Interviewer: The target is steroid Delta-isomerase from Actinomycetes, and the binder is a nanobody, numbered sequentially along the chain.
Target sequence: MAAQQIRETAERYVQLVATGPTSEILSLYAPDAVVEDPIGSDPRHGHEAIEQLYQALESMERKTELHAARIVGNHAAVSFTLVGEAGGHRMTLSAIDAMEFDEQGRITSMRAYWGPRRPDQRTDLSPATGPSAR
Starting nanobody sequence: EVKLVESGGGLVQPGGSLRLSCAASGSSSRPYLMGWYRQTPGKQRDLVADITRGGSAYYGDSVKGRFTISRDNTKNTVYLQMNSLKPEDTAVYYCYGQGGMLRQYWGQGTQVTVSS

This is the structural model for those sequences.
Amino acid sequence: MAAQQIRETAERYVQLVATGPTSEILSLYAPDAVVEDPIGSDPRHGHEAIEQLYQALESMERKTELHAARIVGNHAAVSFTLVGEAGGHRMTLSAIDAMEFDEQGRITSMRAYWGPRRPDQRTDLSPATGPSAR
Amino acid sequence: EVKLVESGGGLVQPGGSLRLSCAASGSSSRPYLMGWYRQTPGKQRDLVADITRGGSAYYGDSVKGRFTISRDNTKNTVYLQMNSLKPEDTAVYYCYGQGGMLRQYWGQGTQVTVSS
Repeated sequence: MAAQQIRETAERYVQLVATGPTSEILSLYAPDAVVEDPIGSDPRHGHEAIEQLYQALESMERKTELHAARIVGNHAAVSFTLVGEAGGHRMTLSAIDAMEFDEQGRITSMRAYWGPRRPDQRTDLSPATGPSAR
Repeated sequence: EVKLVESGGGLVQPGGSLRLSCAASGSSSRPYLMGWYRQTPGKQRDLVADITRGGSAYYGDSVKGRFTISRDNTKNTVYLQMNSLKPEDTAVYYCYGQGGMLRQYWGQGTQVTVSS
């Protein structure tokens, strides 16, 4: 599998997280793909379980920024930031996604590395401030 | 999907104790992070404590040494033991959970009132 094809798929993934419907994100995944988001979570097996992950984004205005992608063989590491906004509440996630690909160029494994925001740490995710401000 | 159900709130005298529980139910997903926020009227929710599936706990400065968070992953339940309660601990306490891709879960809140 060509590294350029894997890079293009990883870049398209980050684009689709910002602007695409869940069905287009799923089309990048092999049918039996496994997602762990974040690492340490229960794995999501197959399209039905993976769909639930991305459905959370559908009600948000979303933007992404790709920072880096590194490709080795059929593996990629992708660094990006996702900003979501809904109901006057802004959330930011900065993650590194480790991906594996099959011979058709579909994602077979995705593991997302990010952790909770805590004081004195660089944040991967802003804790919810919710409607409490109202 | 995941639903969070709190229990254990109530009225207690200063210096007293309460134990809050939050059970996660629904689909088989367990939130990576679970914890507690509290809110007084007209203010933002403040982080009280949270804990990862691996047991890494964090406490807000105003509750360190008085509150203890713990987690039973087999029951998908997080507990907040609140000791040495003060009137300023009076608030609605919300359980929350954090999943992937900005997925957040919130309970309905339980009132804790510390008053003579």
Structures and binding effects alike are computed, taken from a model's predictions of the interface, and nothing here is measured. The first variant pairs two CDR1 mutations, S29N and L33F. What do the old residues touch?

Designer: S29 lies only loosely near the target's D42 and R44, while L33 rests on P116. With both mutations, the modelled interface improves, so this variant becomes the incumbent. N29 now hydrogen-bonds to R44, and F33 covers P38, G115 and P116. A broad aromatic ring probably suits this proline-lined surface, though the pair is not separated here.

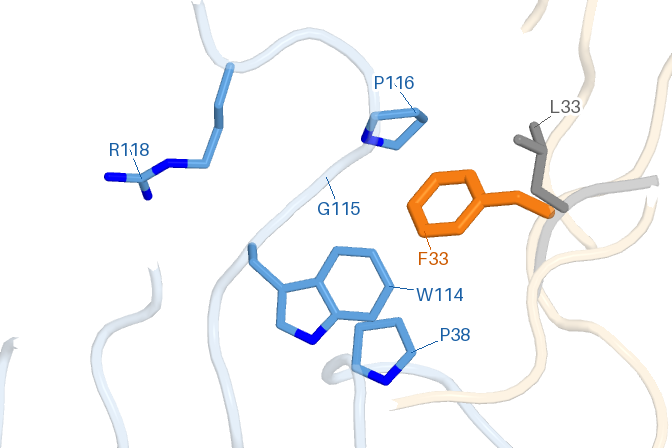
L33F, with the old side chain in gray, the new one in orange and target residues including P38, G115 and P116 in blue. In every panel, a dashed line is a polar contact in that particular model; only those that persist from model to model count as bonds in the text.

Interviewer: Next come two CDR3 mutations together, G99N and G100N. What do the glycines do?

Designer: G99 hydrogen-bonds to the target's R44 through its backbone, and G100 sits lightly among D37, P38, L53 and W114. The variant is predicted to bind much more weakly, and the incumbent stays. The model doesn't settle on a placement for either asparagine, so there are no new contacts to read. One likely problem is putting polar side chains where there were none.

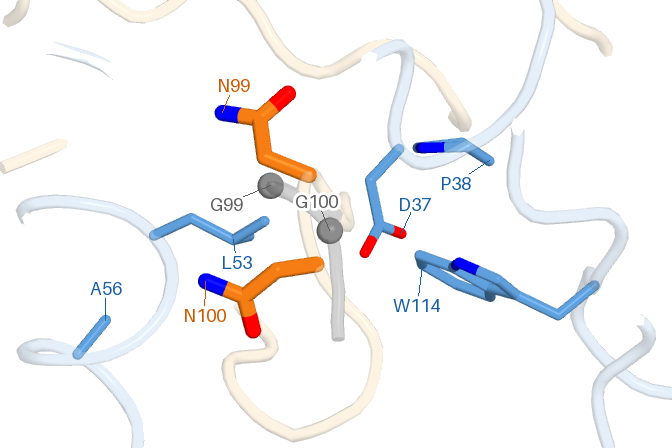
G99N and G100N beside target residues D37, P38, L53 and W114.

Interviewer: What about D50I in CDR2 with L102P in CDR3?

Designer: D50 is loosely near the target's P116 and R117. L102 is buried among L57, M60, L82, M91 and L93. The modelled interface deteriorates badly, and neither mutation is kept. Again the new residues have no reliable placement. Proline has a smaller, stiffer side chain than leucine, so it may fill that greasy pocket poorly, but D50I could share the blame.

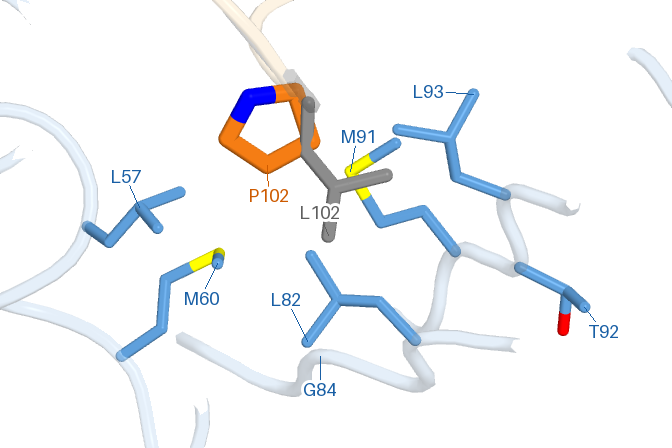
L102P at the target pocket formed by L57, M60, L82, M91 and L93.

Interviewer: Then F33L, which restores the original CDR1 residue, together with Q98P in CDR3?

Designer: F33 covers P38, G115 and P116 on the target, and Q98 lies against W114. Predicted binding is essentially unchanged, so the incumbent is retained. L33 keeps only P116, while P98 still meets W114. Elsewhere, R45 reaches P131, and Q104 gains contacts with S126 and P127. Those gains may offset the loss at position 33.

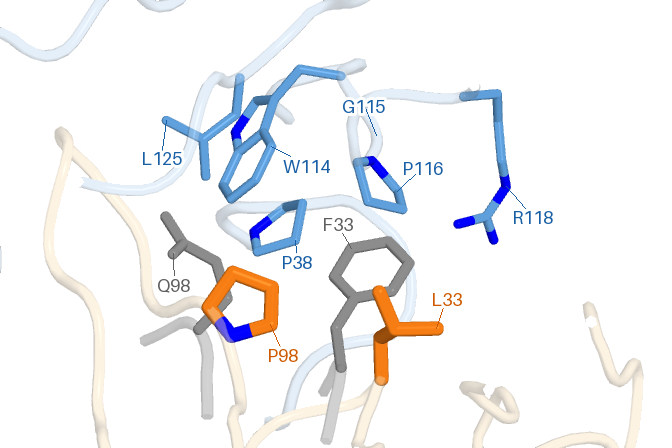
F33L and Q98P near target residues P38, W114, G115 and P116.

Interviewer: Now Q98L alone, in CDR3. What is Q98 doing?

Designer: It lies against the target's W114. With leucine there, the variant is predicted to bind more tightly and becomes the new incumbent. L98 touches both W114 and P116, a greasy surface that likely favors a nonpolar side chain over a polar one. As this is a single mutation, the gain belongs to it.

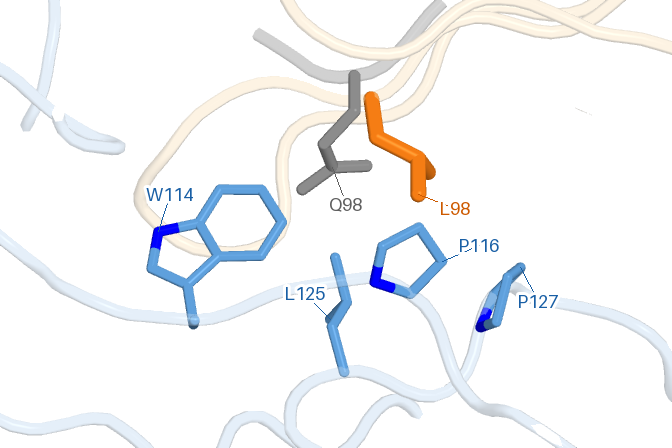
Q98L facing target residues W114 and P116.

Interviewer: Two more CDR3 mutations, M101F and R103K?

Designer: M101 nestles against L53, Y54 and L57 on the target. R103 lies along A56 and hydrogen-bonds to the backbone of Q52, despite sitting near the like-charged R44. Here the modelled interface deteriorates, so the incumbent stands. F101 actually touches more, adding L82 and L93, but K103 keeps only a loose brush with A56. The whole pose shifts, and R30 loses its salt bridge with D42. Lysine's failure to replace arginine's hydrogen bond may contribute.

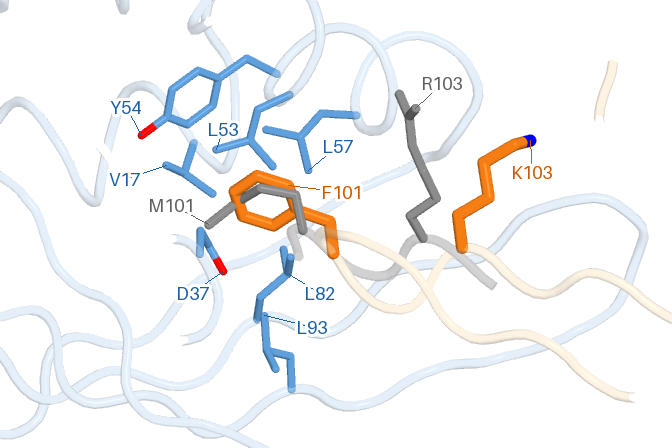
M101F and R103K, with target residues L53, Y54, L57, L82 and L93.

Interviewer: N29L in CDR1 with G100S in CDR3?

Designer: N29 packs against the target's R44, and G100 makes only light contact around D37 and L53. This variant is predicted to bind far more weakly and is dropped. L29 hardly meets R44. S100 does gain a side-chain hydrogen bond to the backbone of D37, yet R103 loses its own to Q52. An uncharged, greasy leucine is probably a poor partner for R44, but the contacts don't account for so large a drop.

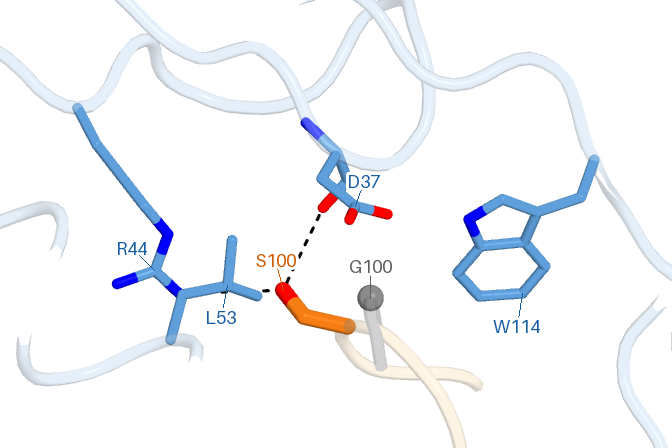
G100S near target residues D37, R44, L53 and W114.

Interviewer: Y32K, a single CDR1 mutation?

Designer: Y32 packs on the target's P38 and G40. Replacing it makes the modelled interface deteriorate, and the incumbent is unchanged. K32 hydrogen-bonds to the backbone of I39 and still touches G40, but loses P38. Lysine has no aromatic ring to lay against that proline, which is a plausible reason. R30 also loses its salt bridge with D42.

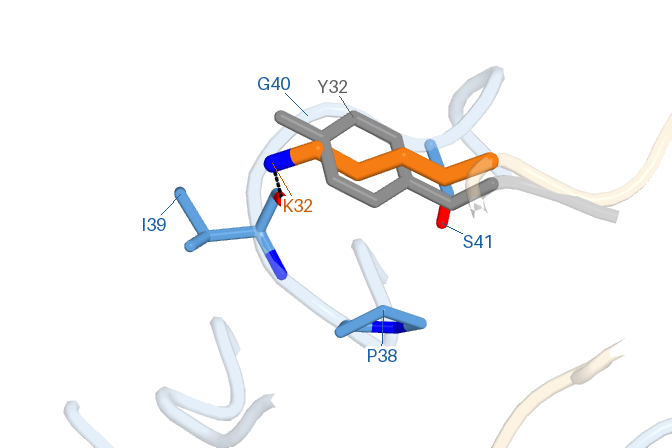
Y32K beside target residues P38, I39 and G40.

Interviewer: F33L again, now with Q104L in CDR3?

Designer: F33 covers W114, G115 and P116 on the target. Q104 packs on M91 and hydrogen-bonds to the backbone of A128. Predicted binding weakens sharply, so both mutations are discarded. The model gives no dependable position for either leucine. Leucine can't make the side-chain hydrogen bond that glutamine does, a possible cause alongside the smaller residue at 33.

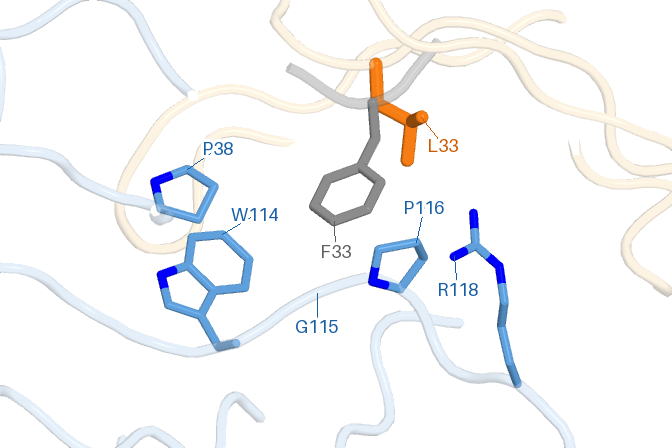
F33L over target residues W114, G115 and P116.

Interviewer: And F33L with Q104V?

Designer: The old contacts are the same as in the previous variant. The modelled interface again deteriorates severely, leaving the incumbent in place. L33 holds only P116. V104 still packs on M91 but, like leucine, has no side chain able to hydrogen-bond to A128. The pose also shifts, costing D50 its salt bridge with R118 and R103 its hydrogen bond to Q52.

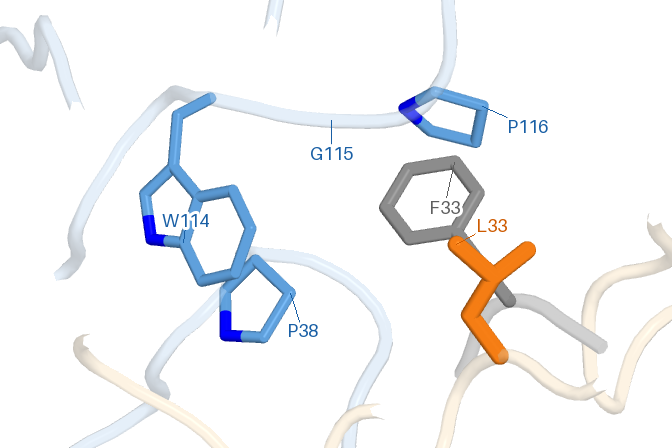
F33L in the Q104V variant, near target residues P38, W114, G115 and P116.

Interviewer: Y58F in CDR2 with M101Y in CDR3?

Designer: Y58 packs on R118 and P119 of the target, and M101 on L53, Y54 and L57. Together the mutations are predicted to give weaker binding, and neither is carried forward. F58 keeps its neighbors. Y101 reaches deeper, hydrogen-bonding to Y13 and D97, but loses L53, while L102 gives up T92 and L93. The bulkier residue at 101 may be disturbing its neighbor.

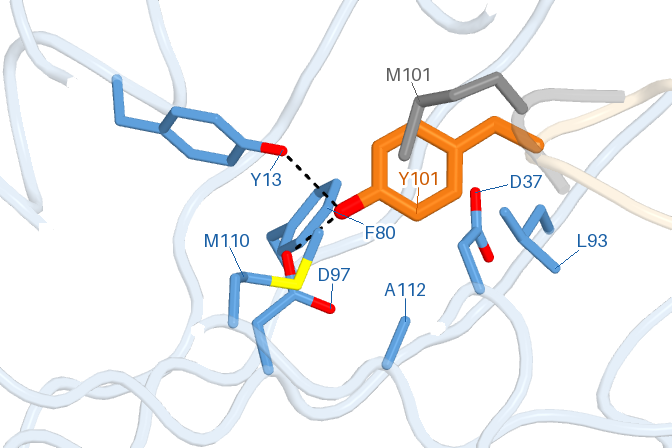
M101Y among target residues Y13, D37, F80, L93 and D97.

Interviewer: Y32L in CDR1 with D50E in CDR2?

Designer: Y32 packs on the target's P38 and G40, and D50 forms a salt bridge with R118. The modelled interface deteriorates, so the incumbent remains. L32 keeps G40 but not P38. E50, one carbon longer, pairs with R117 instead of R118, and the pose shifts. The lost aromatic contact with P38 is one likely cost, as it is with lysine.

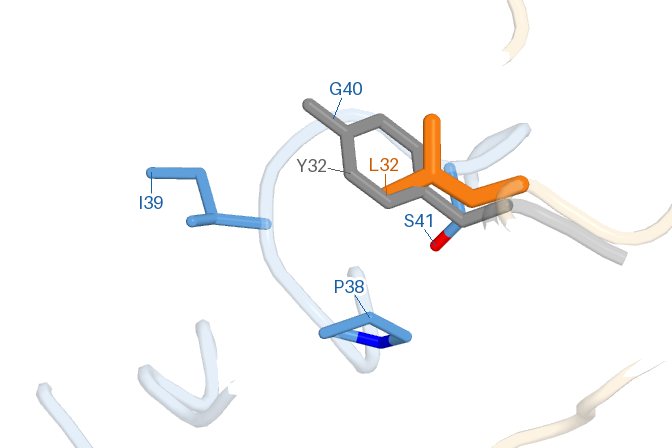
Y32L beside target residues P38, I39 and G40.

Interviewer: N29S, reverting CDR1 to its original residue, with L98G in CDR3?

Designer: N29 packs on the target's R44, and L98 on W114 and P116. This variant is predicted to bind more weakly, and both old residues stay. S29 is only loosely near R44, and G98 has no steady contact at all. Glycine has no side chain to cover W114 and P116, which probably hurts.

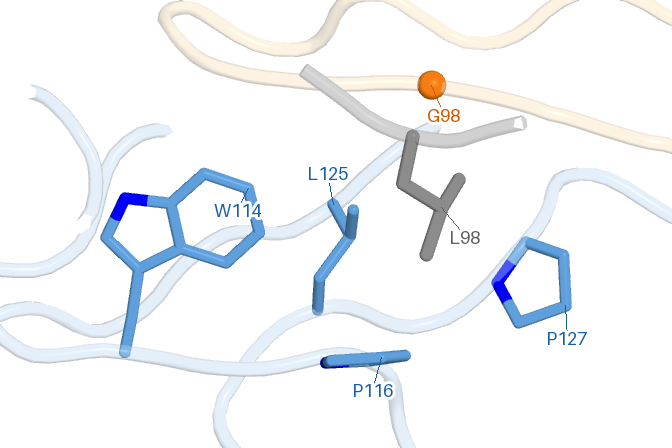
L98G near target residues W114 and P116.

Interviewer: G100H with R103Q, both in CDR3?

Designer: G100 is in light contact with D37, P38, L53 and W114. R103 packs on A56 and hydrogen-bonds to the target's Q52 backbone. Predicted binding falls steeply, and the incumbent holds. H100 gains a hydrogen bond to R44 and packs on L53, but Q103 is left with a faint touch on A56. The pose shifts too. The shorter, neutral glutamine may be unable to replace arginine's reach.

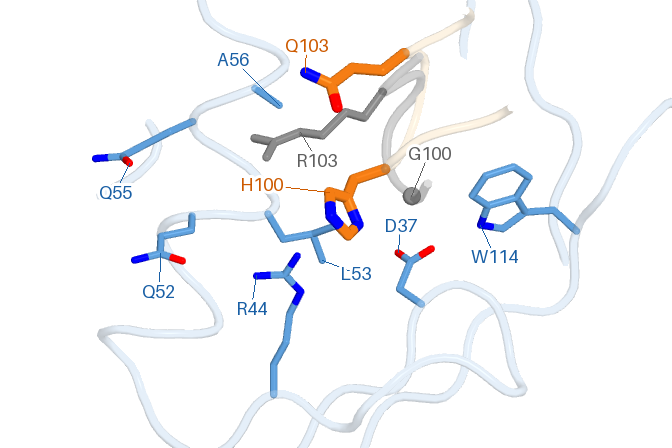
G100H and R103Q, with target residues D37, R44, Q52, L53 and A56.

Interviewer: L98Y alone?

Designer: L98 packs on W114 and P116 of the target. Tyrosine makes the modelled interface much worse, and is rejected. Y98 keeps W114 and picks up L125 but loses P116. The larger, partly polar side chain may fit less well, though these contacts don't explain the size of the drop.

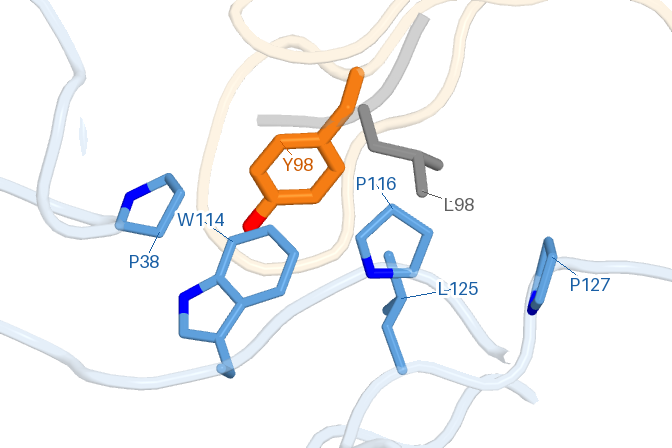
L98Y around target residues W114, P116 and L125.

Interviewer: Y58N in CDR2 with L102F in CDR3?

Designer: Y58 packs on the target's R118 and P119, and L102 fills the pocket of M60, L82, M91, T92 and L93. The pair is predicted to bind far more weakly, so the incumbent persists. Neither new residue is placed reliably. Phenylalanine may be too bulky for the pocket, but Y58N also removes an aromatic ring.

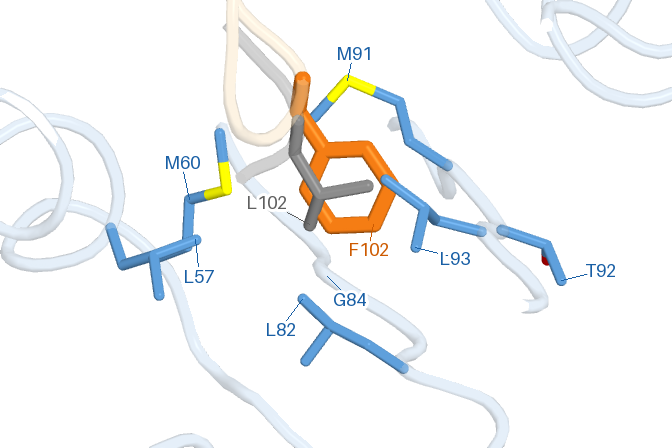
L102F at the target pocket of M60, L82, M91, T92 and L93.

Interviewer: T52S in CDR2 with G100P in CDR3?

Designer: T52 has no steady contact with the target, and G100 only skims D37, P38, L53 and W114. The variant is predicted to bind more tightly and takes over as the incumbent. S52 still touches nothing, whereas P100 packs on D37 and L53, and R103 adds a hydrogen bond to the backbone of L53. Proline's nonpolar bulk likely helps, although the two mutations aren't tested apart.

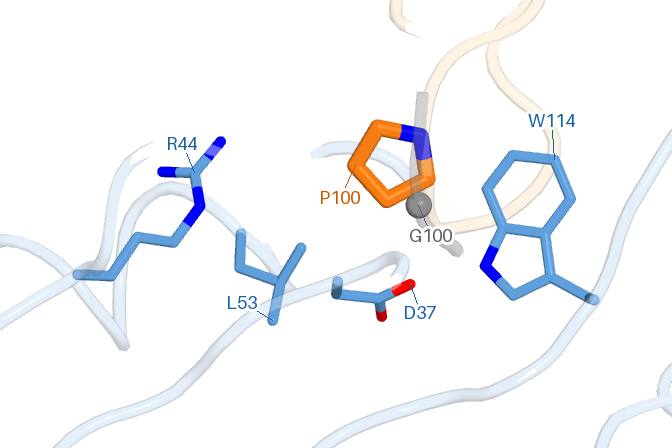
G100P near target residues D37, L53 and W114.

Interviewer: R30Y in CDR1?

Designer: In this incumbent, R30 has no steady contact with the target. Predicted binding stays level, so R30 is kept. Y30 finds no steady contact either, which fits the flat result.

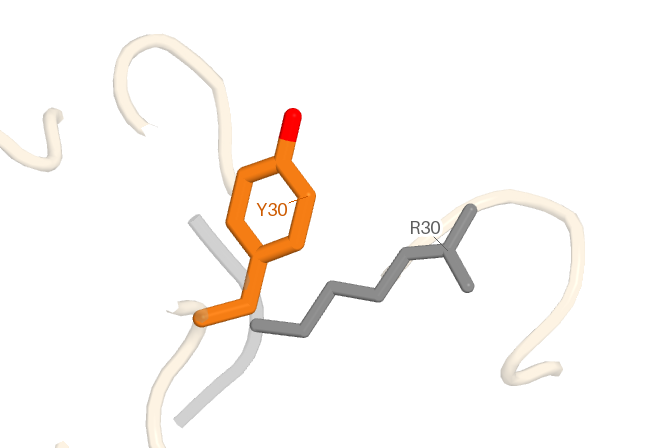
R30Y, with no target residue close enough to be drawn.

Interviewer: Which design stands as the overall best?

Designer: The incumbent carrying S29N, L33F, T52S, Q98L and G100P. It is predicted to bind far more tightly than the start, with moderate confidence in its modelled interface.
Best nanobody sequence: EVKLVESGGGLVQPGGSLRLSCAASGSSNRPYFMGWYRQTPGKQRDLVADISRGGSAYYGDSVKGRFTISRDNTKNTVYLQMNSLKPEDTAVYYCYGLGPMLRQYWGQGTQVTVSS

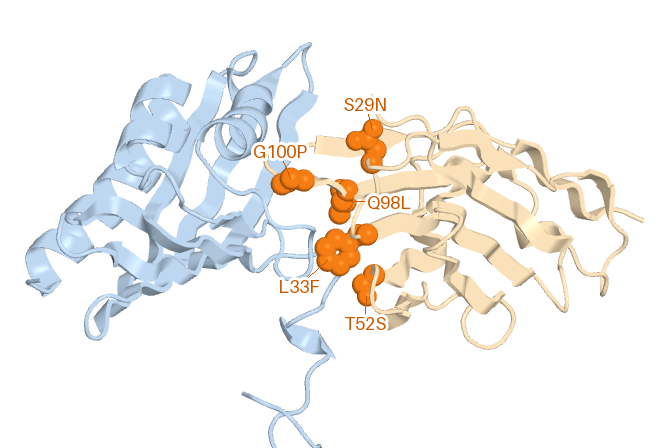
The whole complex, with the target in pale blue, the nanobody in pale orange and the side chains changed from the start as orange spheres.

Interviewer: What does this target want from a binder?

Designer: The predictions favor a greasy CDR3 core. L102 fills the pocket around M60, L82, M91 and L93, and M101 sits on L53, Y54 and L57. Every replacement tried at either position loses, though always alongside another mutation. At 98, leucine suits W114 and P116: it beats glutamine, and tyrosine alone is much worse. At 100, compact, nonpolar proline looks best, while asparagine, serine and histidine all appear in losing pairs.

Around that core, Y32 should stay aromatic for P38, and F33 seems useful against W114, G115 and P116, though its effect is never isolated. Polar and charged groups matter at the edges: D50 for R118, R53 for D42, R103 for the backbone of Q52 and L53, and probably Q104 for the backbone of A128. Avoid polar side chains at 100, bulkier ones at 101 and 102, and greasy replacements for Q104. Position 30 looks tolerant, at least to tyrosine.